# Reshaping an antibody Fv against a DUF7417 domain-containing protein

The antibody covered a largely helical surface of the DUF7417 domain-containing protein, where exposed aromatic side chains lay among glutamates and an arginine. All effects on binding described here, like the structures themselves, came from computational prediction rather than experiment.

Target sequence: MTDYDAIGMAEGFVDCPDEETYYKAWQHLIDTGMCWKLQGFFGRAATSMIESGVCTAAKEEKEPLKR

Starting Fv: VH: QVQLVQSGAEVKKPGSSVKVSCKASGGSISMLEVGWVRQAPGQGLEWVGSVYLLPRMINYARKFQGRVTITADKSSNIAYMELTSLRFEDTAVYYCARITRYTAYIEDYNPGGFMDVWGQGTTVTVSS VL: QSALTQPPSASGSPGQSVTISCTGTYNDDVNIDSVSWYQQHAGKVPKLMIFEVSMRSSGVPDRFSGSKSGNTASLTVSGLQAEDEADYYCSSLNDDNDVFVFGGGTKLTVL

Numbering runs sequentially along each chain. Antibody residues are marked VH or VL, and unmarked residues belong to the target.

At the outset, CDR-H1 lay by Glu19, CDR-H2 against Tyr22 and Phe41, CDR-H3 over Glu11 and Phe13, and CDR-L3 beside Arg44. Each design was made from, and compared with, the best one so far, called the baseline.

## VH R101K/Y102P

Swapping in VH R101K/Y102P gave a weaker predicted binder. In CDR-H3, VH Arg101 had made a backbone-to-backbone hydrogen bond with Glu11 and rested against Glu11 and Phe41, while VH Tyr102 touched Phe13. The variant could not be placed reliably on the target. Proline restricts the backbone and may have distorted the loop.

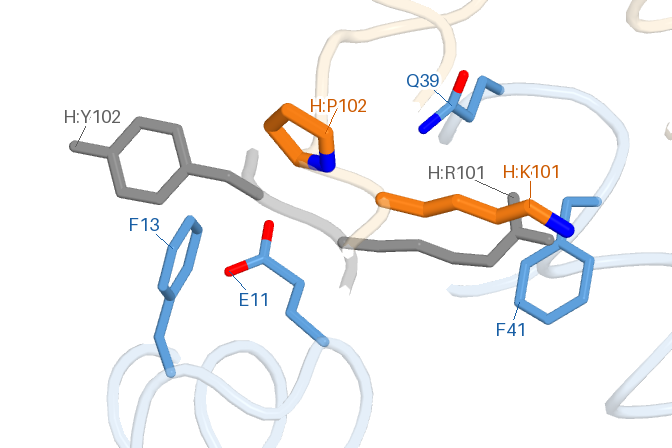
VH R101K/Y102P, with old side chains in gray, new ones in orange, and target Glu11, Phe13, Gln39 and Phe41 in blue. Throughout, dashed lines are the polar contacts of just the one model drawn; the description keeps to bonds found in a majority of the models.

## VH L54I/Y102R

Versus the baseline, VH L54I/Y102R was predicted to be the stronger binder. In CDR-H2, VH Ile54 kept leucine's contacts with Tyr22 and Tyr23 and also reached Met49. VH Arg102 stayed against Phe13 while adding a salt bridge to Glu11 and a backbone hydrogen bond to Gln39. Either the nonpolar packing or the charge pairing could have helped, and both substitutions were carried forward.

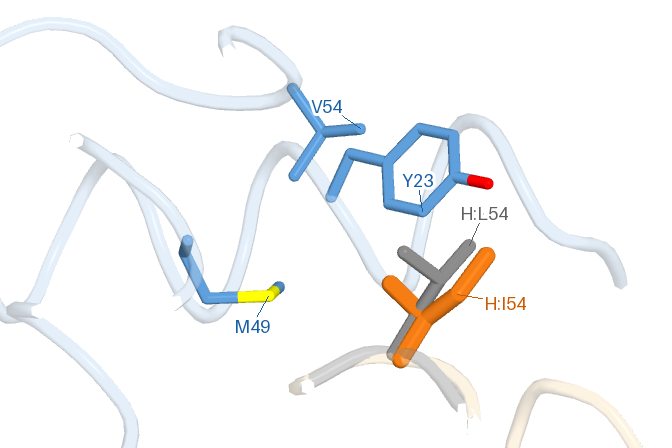
VH L54I beside target Tyr23, Met49 and Val54.

## VH R98H/R101Y and VL F51K/D98N

Modelled binding by VH R98H/R101Y with VL F51K/D98N trailed far behind the baseline's. VH Arg98 had only grazed Gly12, but VH Arg101 had engaged Glu11 and Phe41, framework VL Phe51 had met Phe13, and VL Asp98 in CDR-L3 had paired with Arg44. No dependable arrangement emerged, so the cause remained uncertain.

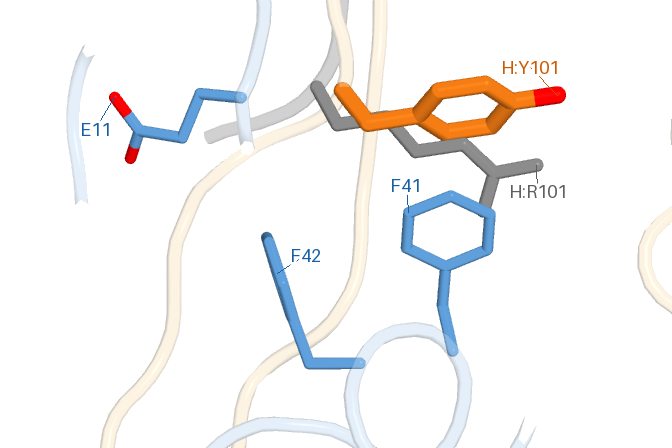
VH R101Y, overlaid on the earlier design's pose, with target Glu11, Phe41 and Phe42.

## VH M31L/R102Y

Applied to the baseline, VH M31L/R102Y was predicted to be detrimental to binding. In CDR-H1, VH Leu31 retained Glu19 and Tyr22 but lost methionine's contact with Asp18. The return to VH Tyr102 removed the Glu11 salt bridge, and neighboring VH Thr103 lost packing. Either substitution could have been responsible.

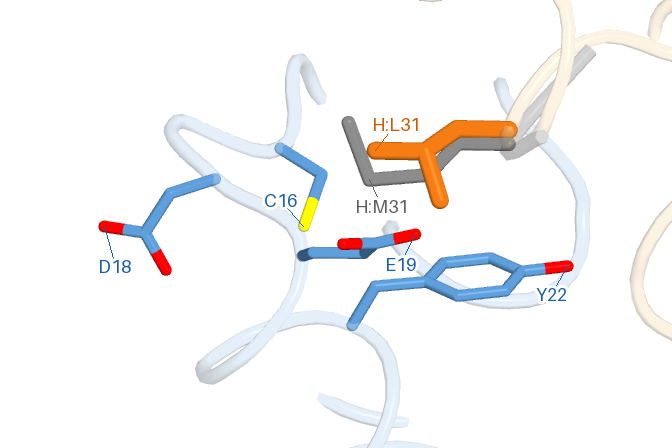
VH M31L among target Cys16, Asp18, Glu19 and Tyr22.

## VH R56K/T103D/Y105K and VL F51L

With VH R56K/T103D/Y105K and VL F51L, the computed grip was much looser than before. VH Lys56 preserved the backbone bond to Ser48. VH Asp103, however, lost threonine's side-chain hydrogen bond to Glu11 and brought a like charge near it, probably unfavorably. VH Lys105 gave up tyrosine's contacts with nonpolar Ile7, Met34 and Leu38, and VL Leu51 no longer held Phe13.

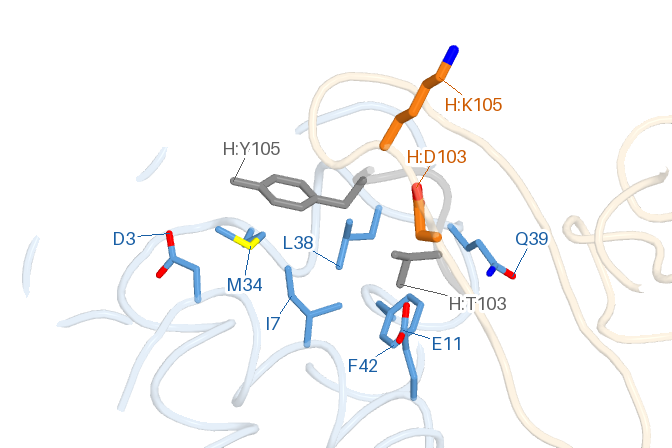
VH T103D/Y105K near target Ile7, Glu11, Met34 and Leu38.

## VH S30N/E33Y/P55N and VL F51K

In the model, VH S30N/E33Y/P55N with VL F51K rendered the antibody far less sticky toward the target. VH Asn30 still bonded to Glu19, and VH Tyr33 found no lasting partner. Polar VH Asn55 merely brushed Ala45 and Met49, where proline had nestled, and VL Lys51 lost Phe13. Reduced nonpolar contact was a plausible cause.

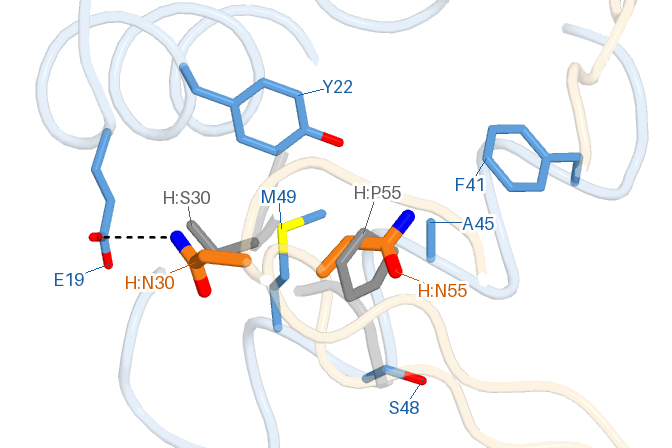
VH S30N/P55N with target Glu19, Tyr22, Ala45 and Met49.

## VH R102I and VL F51W

Once VH R102I and VL F51W were swapped in, the antibody ended up a much weaker predicted binder. VH Ile102 kept the backbone bond to Gln39 but lost both Glu11 and Phe13, perhaps because its short, branched side chain could not reach them. VL Trp51 still met Phe13, although its bulk may have carried a cost.

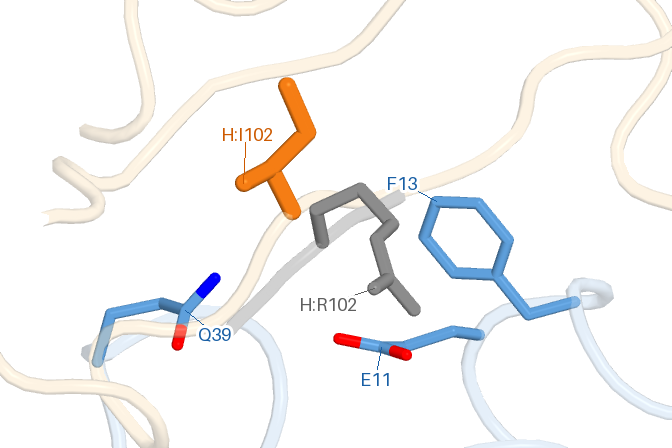
VH R102I beside target Glu11, Phe13 and Gln39.

## VH R101L and VL D98Q

Against the baseline, VH R101L with VL D98Q was expected to be by far the weaker binder. VH Leu101 maintained the backbone bond to Glu11 and the contact with Phe41, but offered no positive charge near the glutamate. Neutral VL Gln98 lay against Phe41 instead of forming a salt bridge with Arg44. Both changes suggested poorer charge matching.

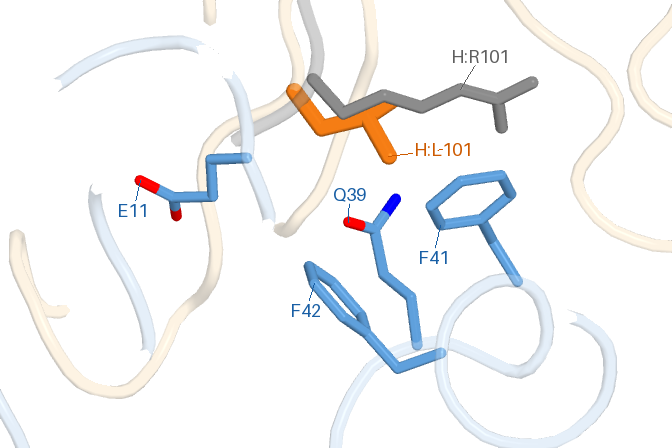
VH R101L with target Glu11, Gln39, Phe41 and Phe42.

## VH S30L/I54K/R56D/R101S

Predicted binding by VH S30L/I54K/R56D/R101S fell far short of the baseline's. The replaced residues had hydrogen-bonded to Glu19, Tyr22, Ser48 and Glu11, respectively. With no trustworthy placement, the new contacts were unknown, though charged VH Lys54 seemed ill suited to the patch formed by Tyr23 and Met49.

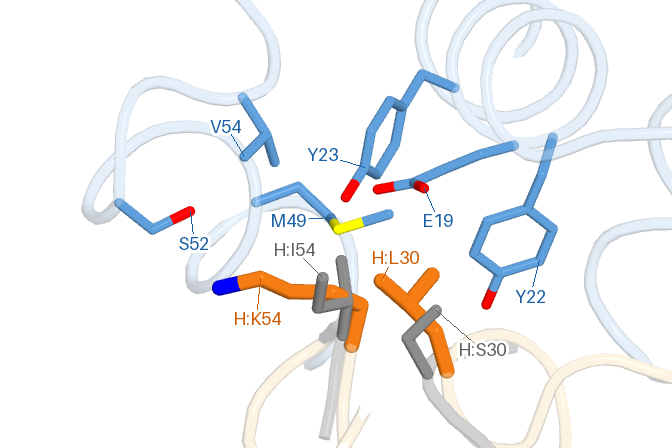
VH S30L/I54K near target Glu19, Tyr22, Tyr23 and Met49.

## VH E33F/M57K/T100K and VL D98V

The modelled grip of VH E33F/M57K/T100K with VL D98V was far looser, and the antibody shifted on the target. VH Lys100 traded packing against Phe13 for a bond to its backbone and a salt bridge with Asp15. Meanwhile VH Lys57 lost methionine's hold on Phe41 and Ala45, VL Val98 lost Arg44, and VH Phe33 made no stable contact. The new bonds apparently could not compensate.

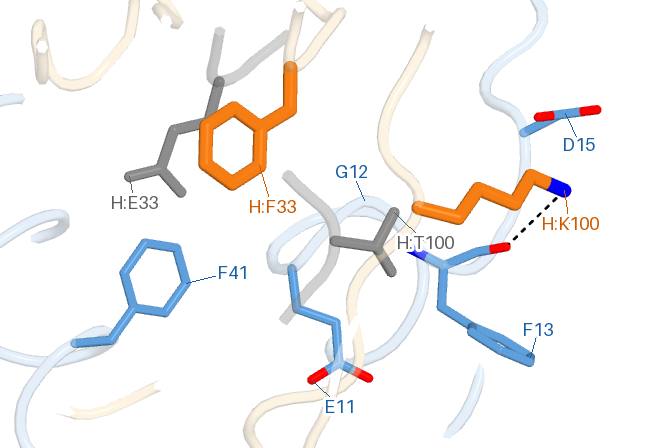
VH E33F/T100K with target Phe13, Asp15 and Phe41.

## VH R102H/P111S

Introduced into CDR-H3, VH R102H/P111S was predicted to benefit binding. VH His102 stayed against Phe13 but surrendered the Glu11 salt bridge, which was evidently dispensable here, and the bond to Gln39. VH Ser111 touched Gln39 as proline had. Elsewhere, VH Tyr52 gained a hydrogen bond to the Ala10 backbone while VH Thr103 lost some packing. These mixed changes did not readily explain the gain. Both substitutions entered the baseline.

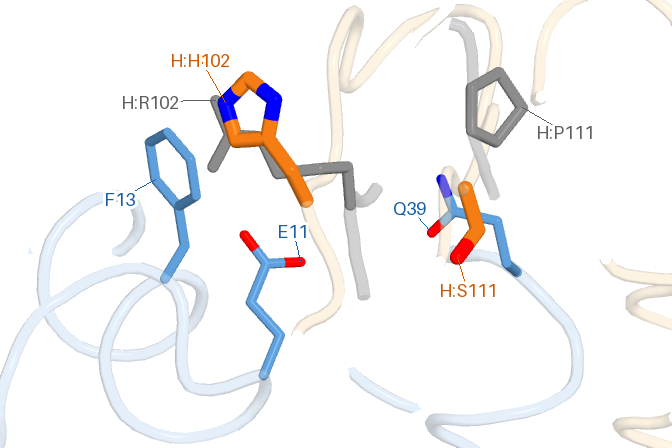
VH R102H/P111S beside target Glu11, Phe13 and Gln39.

## VH S28L/R56D/R101S/T103A

By prediction, VH S28L/R56D/R101S/T103A left the antibody much less sticky. VH Leu28 gained contact with Glu19, but VH Asp56 only skimmed Ser48. VH Ser101 bonded to Glu11 through its side chain, losing the backbone pairing and Phe41, and VH Ala103 lacked the hydroxyl that had bonded to Glu11. A disrupted network around that glutamate may have contributed.

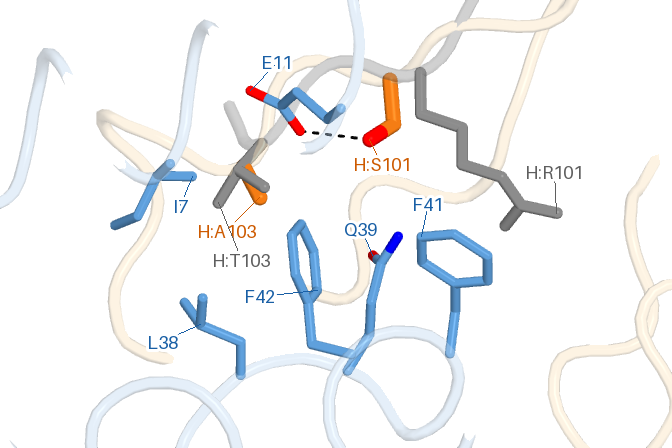
VH R101S/T103A near target Ile7, Glu11, Phe41 and Phe42.

## VH S28L/L32Q/E33P/Y52L

Swapping in VH S28L/L32Q/E33P/Y52L produced a stronger predicted binder. In CDR-H1, VH Leu28 and VH Pro33 made no persistent contact, and VH Gln32 just grazed Gly12. In CDR-H2, VH Leu52 kept Phe41 but shed tyrosine's hydrogen bonds to Ala10 and Tyr22. New packing joined VH Met31 to Cys16, VH Ile54 to Tyr22 and VH Pro55 to Ser48, suggesting that the loops had settled differently. All four substitutions were kept.

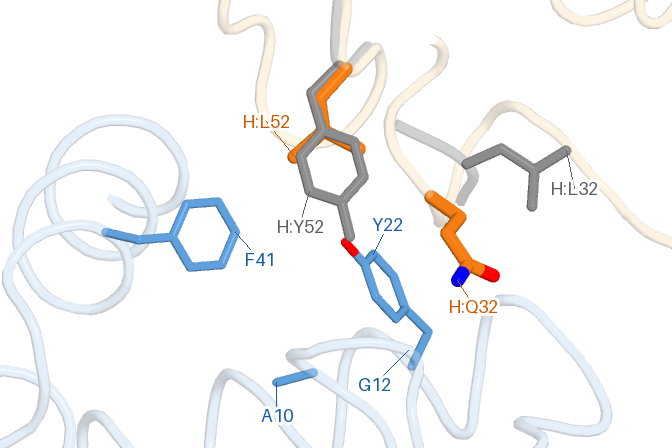
VH L32Q/Y52L with target Ala10, Gly12, Tyr22 and Phe41.

## VH M31I/T100V

Versus the baseline, VH M31I/T100V was computed to be about as good a binder. VH Ile31 lost Asp18 but held Cys16, Glu19 and Tyr22. VH Val100 met Phe13 as the similarly shaped threonine had, suggesting that the hydroxyl mattered little. The baseline stayed unchanged.

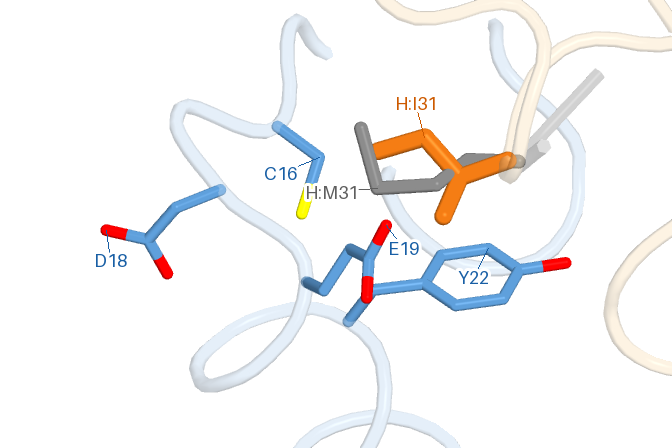
VH M31I among target Cys16, Asp18, Glu19 and Tyr22.

## VH P55V/T100N/Y109E and VL D95F

Computed binding by VH P55V/T100N/Y109E with VL D95F lagged far behind the baseline's. VH Val55 still covered Ala45 and Met49, and VH Asn100 still met Phe13. However, VH Glu109 in CDR-H3 lost tyrosine's contact with Leu38, VL Phe95 in CDR-L3 forfeited a salt bridge to Arg44, and VH Arg101 lost its backbone pairing with Glu11. Any of these losses could have mattered.

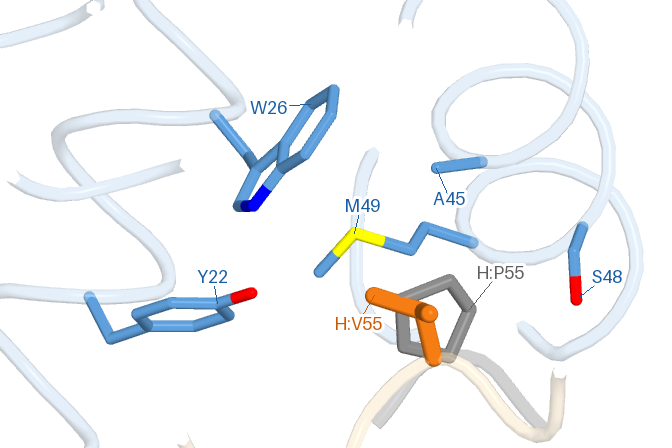
VH P55V near target Tyr22, Trp26, Ala45, Ser48 and Met49.

## What the target wanted from a binder

The best design carried VH S28L/L32Q/E33P/Y52L/L54I/Y102H/P111S with an unchanged VL, and was predicted to bind far better than the starting Fv.

Final Fv: VH: QVQLVQSGAEVKKPGSSVKVSCKASGGLISMQPVGWVRQAPGQGLEWVGSVLLIPRMINYARKFQGRVTITADKSSNIAYMELTSLRFEDTAVYYCARITRHTAYIEDYNSGGFMDVWGQGTTVTVSS VL: QSALTQPPSASGSPGQSVTISCTGTYNDDVNIDSVSWYQQHAGKVPKLMIFEVSMRSSGVPDRFSGSKSGNTASLTVSGLQAEDEADYYCSSLNDDNDVFVFGGGTKLTVL

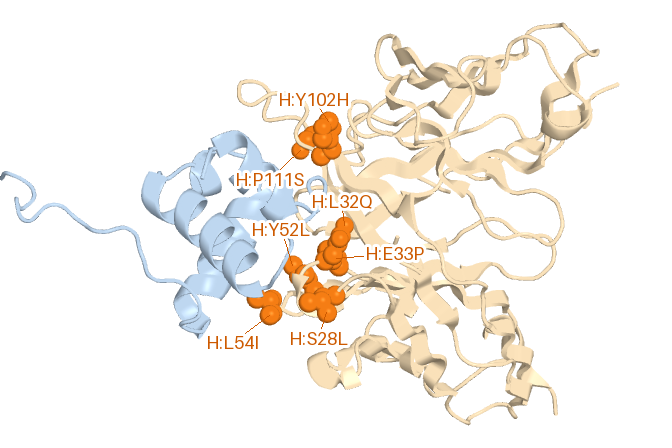
The final complex, with the target in pale blue, the antibody in pale orange and side chains differing from the start as orange spheres.

Because substitutions always came in groups, preferences at single positions remained inferences. Around Glu11, the predictions favored VH Arg101 with its backbone pairing and VH Thr103 with its hydroxyl. They favored acidic VL Asp95 and VL Asp98 opposite Arg44, while VH Ser30 and framework VH Lys74 supplied polar partners for Glu19.

At Phe13, the favored designs offered the rings of VH His102, VH Phe114 and VL Phe51, plus a compact threonine or valine at VH position 100. Nonpolar side chains at VH positions 31, 52, 54, 55 and 57 covered the surface spanning Tyr22, Phe41, Ala45 and Met49, and VH Tyr109 covered Leu38.

The predictions disfavored designs that replaced VH Arg101, VH Thr103 or VL Phe51, neutralized either aspartate facing Arg44, or put lysine or asparagine into the nonpolar contacts of CDR-H2.